# Substitutions in a minibinder against ParB

The target was the chromosome partitioning protein ParB.

Target sequence: MKRKFCSLVLFVVAFSASADISGRIVRVLDGDTVEILEPGDRLTRVRLAGIDAPEKSQPFGQRSRQELSSMVAQRPVTVTGSETDRYGRLLGTLWLGMTDMNAEQIRKGLAWAYRYHGKPVRPDYAVLEAEARSQSAGLWSEPGQTEPWRWRSLHQNEQKTDKN

Starting binder sequence: MPPRPDLSDAAFALFVLYLGARPGPPASPEEQRRFLARNDGSLRDPRGRERRERRLRQVEALAAAGDPDAAEFLRLLDAVQ

All structures and effects on binding described here were computed by a prediction model, not measured in a laboratory.

1. With P25W, the binder was expected to bind far less tightly than the starting design, which served as the template. The loop proline had rested against target W95 and M98. With tryptophan the binder could not be placed reliably, perhaps because the large ring fitted this patch poorly or the loop needed proline's rigidity.

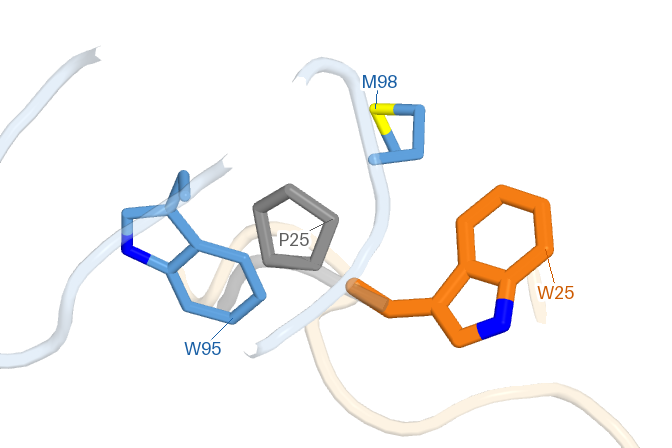
P25W beside target W95 and M98, with the old side chain in gray, the new one in orange and target residues in blue. Throughout, dashed lines are the polar contacts of just the one model drawn; the discussion ignores those that don't recur across predictions.

2. P25G likely made a much poorer binder than the template. No dependable binding position emerged. Glycine removed the ring that had met target W95 and M98, and it allows much more backbone motion, so lost packing and a looser loop were both plausible causes.

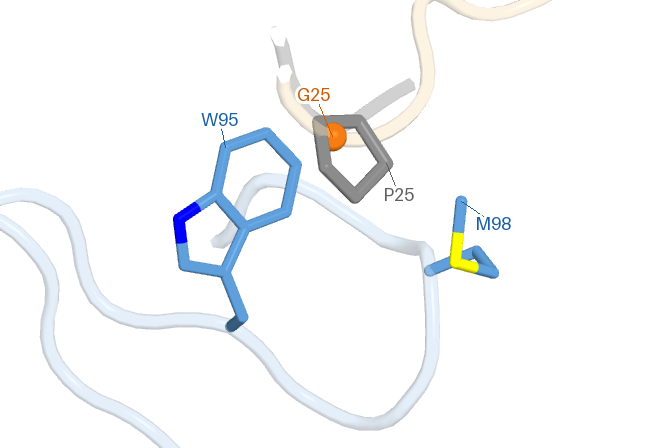
P25G beside target W95 and M98.

3. Introducing L14F brought a steep decline in predicted binding. Binder L14, in helix 1, had lain against P123 and D124 on a target helix. Phenylalanine is also hydrophobic, yet the candidate's placement was uncertain, suggesting that side-chain shape mattered here.

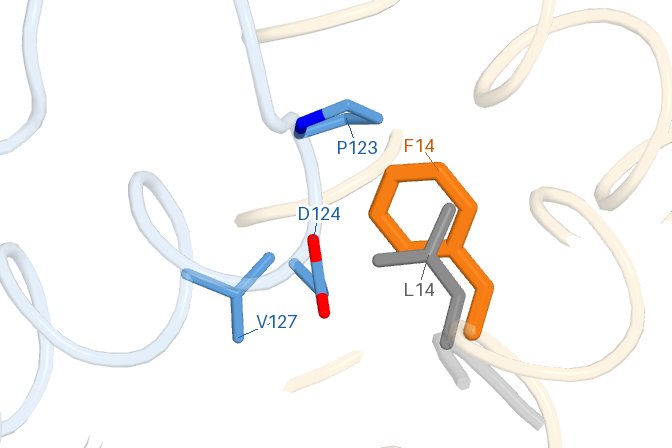
L14F laid onto the template's pose, with target P123, D124 and V127.

4. Introducing L17E/R22V/R54G greatly decreased the binder's computed affinity. In the template, L17 of helix 1 touched target D124, V127 and L128, while loop residue R22 and helix 3 residue R54 formed salt bridges with target E104 and E131, respectively. The candidate, which had no reliable pose, lacked both arginines and carried an acid at a position that had faced target D124. No single substitution could be blamed.

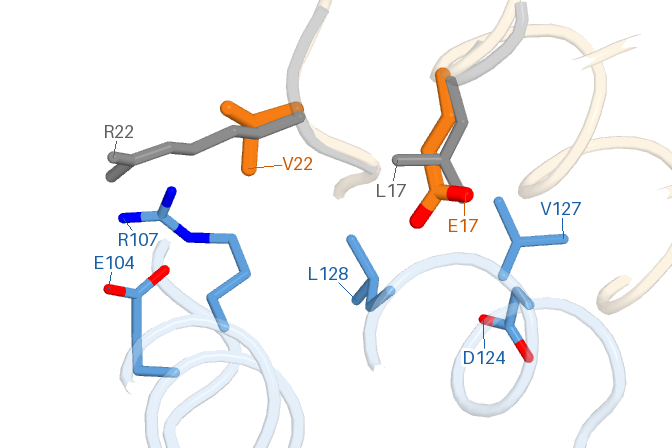
R22V and L17E laid onto the template's pose, with target E104, R107, D124, V127 and L128.

5. Next to the template, the L14I candidate was predicted to bind far worse. Its position on the target was unresolved. Isoleucine matches leucine in size but branches closer to the backbone, which may have spoiled the fit against target P123 and D124 or made binder helix 1 less stable.

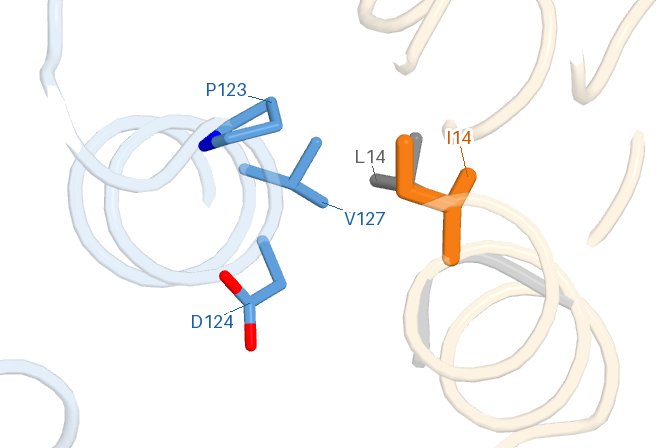
L14I laid onto the template's pose, with target P123, D124 and V127.

6. Applied to the template, A13R strongly favored predicted binding. The helix 1 alanine had simply touched target D124. Arginine kept that contact and added a salt bridge to the same residue, which apparently outweighed the nearby positive charge of target R122. The binder also shifted, bringing its L62 against target A126. This candidate became the template.

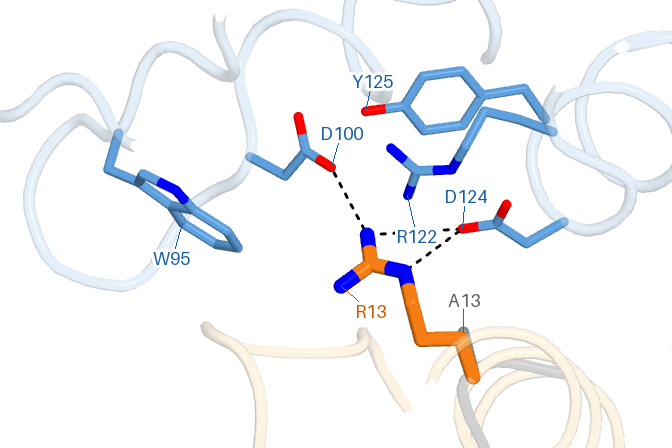
A13R among target W95, D100, R122, D124 and Y125.

7. With A10E, the binder was expected to bind much less tightly than the new template. A10, in binder helix 1, had only grazed target P123. Repulsion between glutamate and target D124 was one possibility, but the modelled complex was too uncertain for its contacts to explain the result.

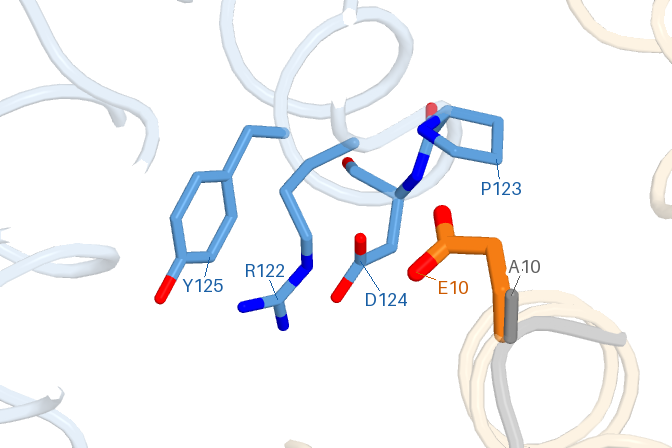
A10E laid onto the template's pose, with target R122, P123, D124 and Y125.

8. L14V/L17P/R54K likely gave a far poorer binder than the template. The two leucines had together covered target P123, D124, V127 and L128, and binder R54 had paired with target E131. No trustworthy pose remained. Proline may have disrupted helix 1, although its effect could not be separated from those of the shorter valine and the lysine.

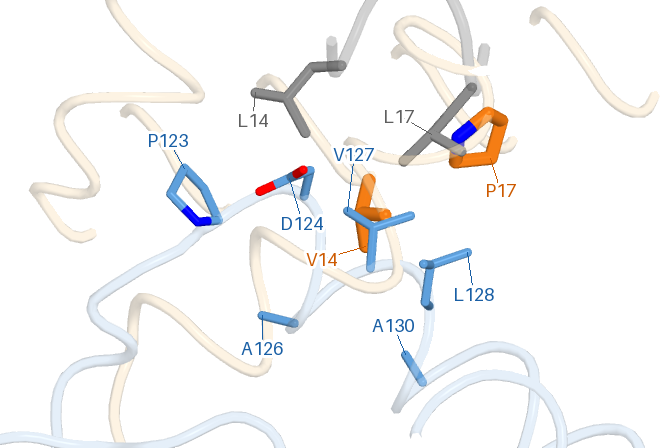
L17P and L14V laid onto the template's pose, with target P123, D124, V127 and L128.

9. Introducing R13S produced a large drop in predicted binding. Serine still touched target D124 from helix 1, but a hydrogen bond replaced the salt bridge. The binder shifted, its A10 meeting target P123 and its L62 leaving target A126. A short, neutral side chain seemed a poor replacement for arginine's reach and charge, and R13 was kept.

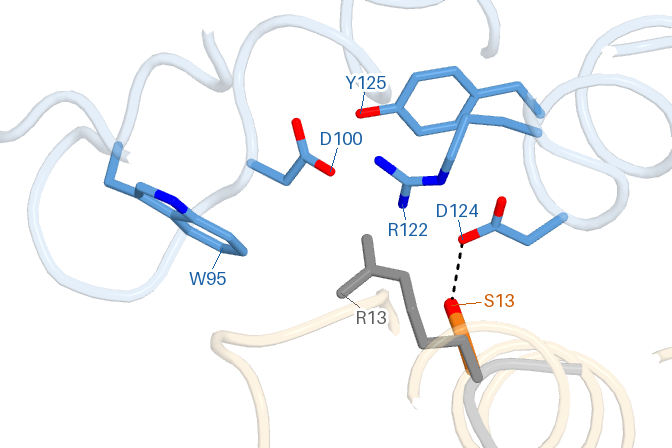
R13S among target W95, D100, R122, D124 and Y125.

10. Introducing Q58E sharply decreased the binder's modelled affinity. The helix 3 glutamine had lain against target V127 and A130, whereas the candidate could not be positioned with confidence. Glutamate has nearly the same shape, so its charge was the likely problem beside this nonpolar patch and target E131.

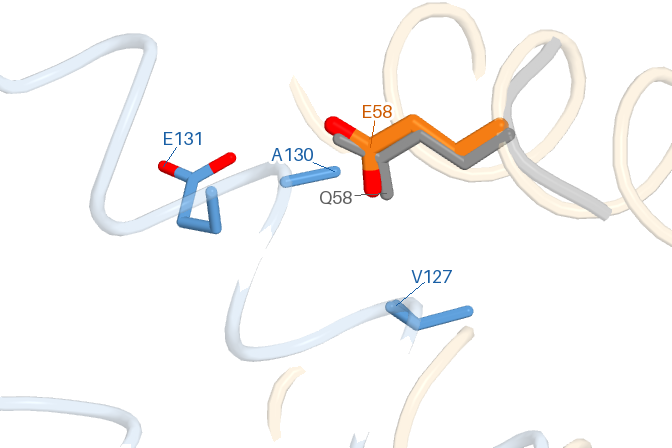
Q58E laid onto the template's pose, with target V127, A130 and E131.

11. Next to the template, the P5V candidate was predicted to bind about equally well. Neither residue at this binder loop position made a lasting contact with the target, consistent with the neutral result. Binder A10 settled against target P123 without evident benefit, and the substitution was not carried forward.

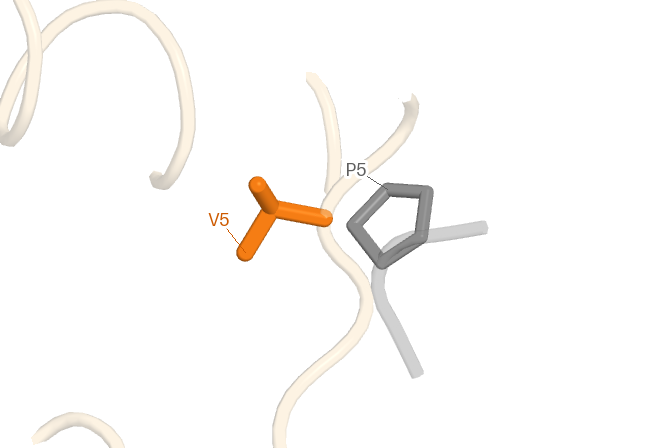
P5V, with no target residue close enough to be drawn.

12. Applied to the template, P25M disfavored predicted binding. Methionine kept the loop's contact with target W95 but lost the one with M98, and the pose shifted. Together with the tryptophan and glycine results, this suggested that proline's compact, rigid ring was suited to meeting both target residues.

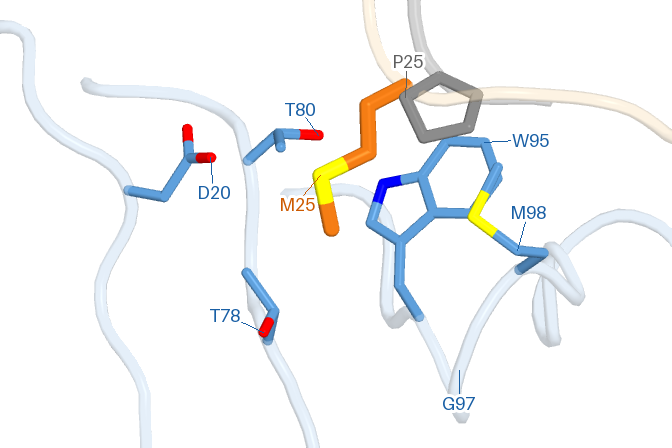
P25M with target W95, G97, M98 and neighboring residues.

13. With R55T, the binder was expected to bind more tightly. The helix 3 arginine had touched target V127 and E131, forming a salt bridge with the latter. Threonine kept only the V127 contact, while binder L62 gained one with target P120. The smaller side chain may have let the helix sit better, though the contacts did not fully explain the gain. This candidate became the template.

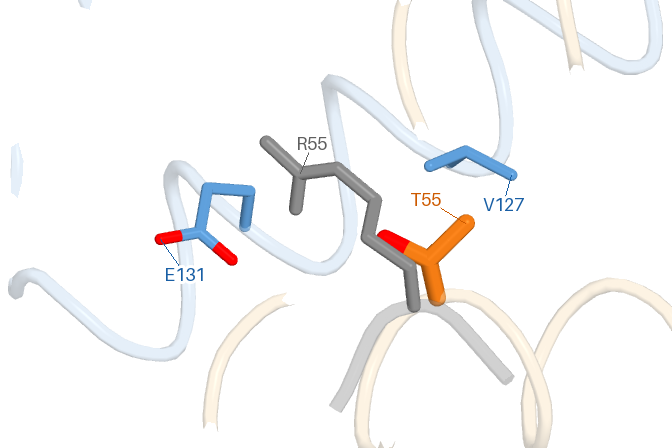
R55T beside target V127 and E131.

14. A10E/Q58V/A65E likely made a better binder than the template. In helix 1, E10 formed a salt bridge with target R122, despite lying near target D124. In helix 3, V58 met target A126 and V127 where glutamine had met A130, and E65 rested against target K119 in place of alanine's backbone hydrogen bond. Binder R54 gained contacts with target A130 and S134, including a hydrogen bond to the serine, while binder L62 and D67 lost target A126 and P123, respectively. Charge pairing and nonpolar packing may both have helped, but no substitution could be credited individually, and A10E alone had fared badly in an earlier template. All three were carried forward.

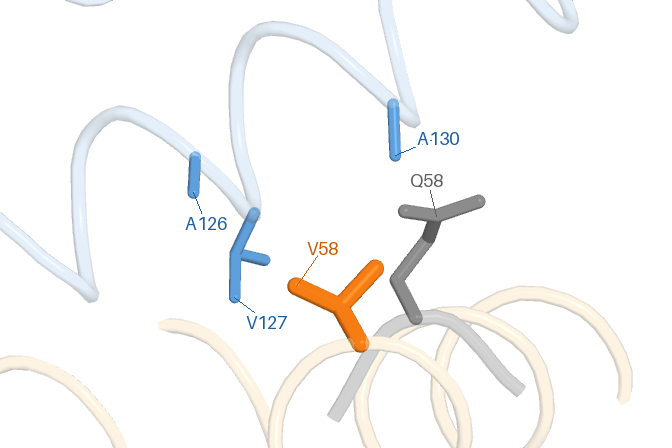
Q58V beside target A126, V127 and A130.

15. Introducing L14K led to a severe decline in computed binding. Leucine had still been seated against target P123 and D124, and with lysine no convincing pose was found. Any attraction to D124 apparently failed to replace leucine's fit, so the template was unchanged.

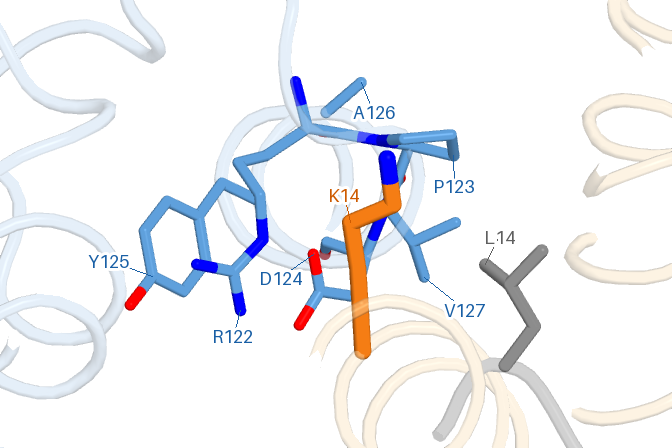
L14K laid onto the template's pose, with target R122 through V127.

16. Introducing R13N greatly decreased the binder's predicted affinity. In this template, R13 formed salt bridges with both target D100 and D124. The candidate adopted a different pose, in which asparagine merely brushed target R86 and Y116. As with serine, losing the long, positive side chain seemed to remove an anchor, and R13 was retained.

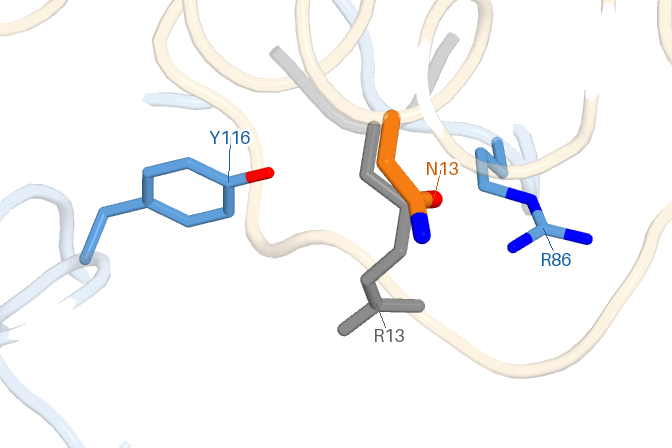
R13N with the template laid onto the new pose, beside target R86 and Y116.

The best design overall was candidate 14, which carried A10E/A13R/R55T/Q58V/A65E. It was predicted to bind far better than the starting design, with a confidently modelled interface.

Final binder sequence: MPPRPDLSDEAFRLFVLYLGARPGPPASPEEQRRFLARNDGSLRDPRGRERRERTLRVVEALAAEGDPDAAEFLRLLDAVQ

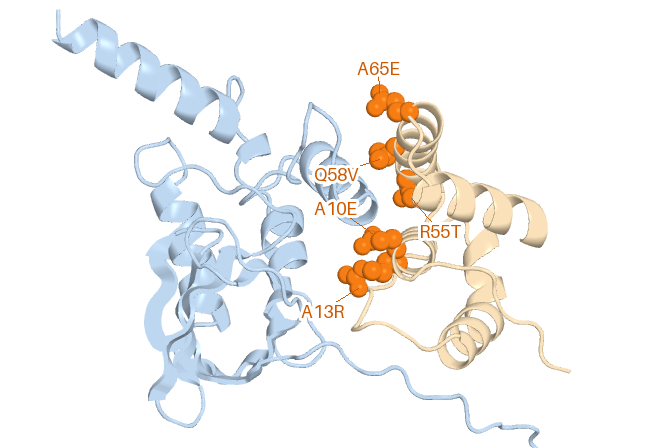
The whole final complex, with the target in pale blue, the binder in pale orange and side chains that differ from the start as orange spheres.

The predictions favored a binder that covered the target helix from P123 to S134 with closely fitting, largely nonpolar side chains, flanked by salt bridges. In binder helix 1, they favored arginine at 13 to reach target D100 and D124, and leucine at 14 against P123 and D124. In the loop, they favored proline at 25 against target W95 and M98. Binder L17, R22 and R54 also carried the interface but were changed only in groups, and L62, against target P120 and P123, was never varied.

In binder helix 3, threonine was preferred to arginine at 55, beside target V127, even at the cost of a salt bridge. Valine at 58 and glutamates at 10 and 65, facing target R122 and K119, were supported only as a set. The predictions argued against short, neutral residues at binder position 13; aromatic, beta-branched or positive residues at 14; tryptophan, glycine or methionine at 25; and glutamate at 58.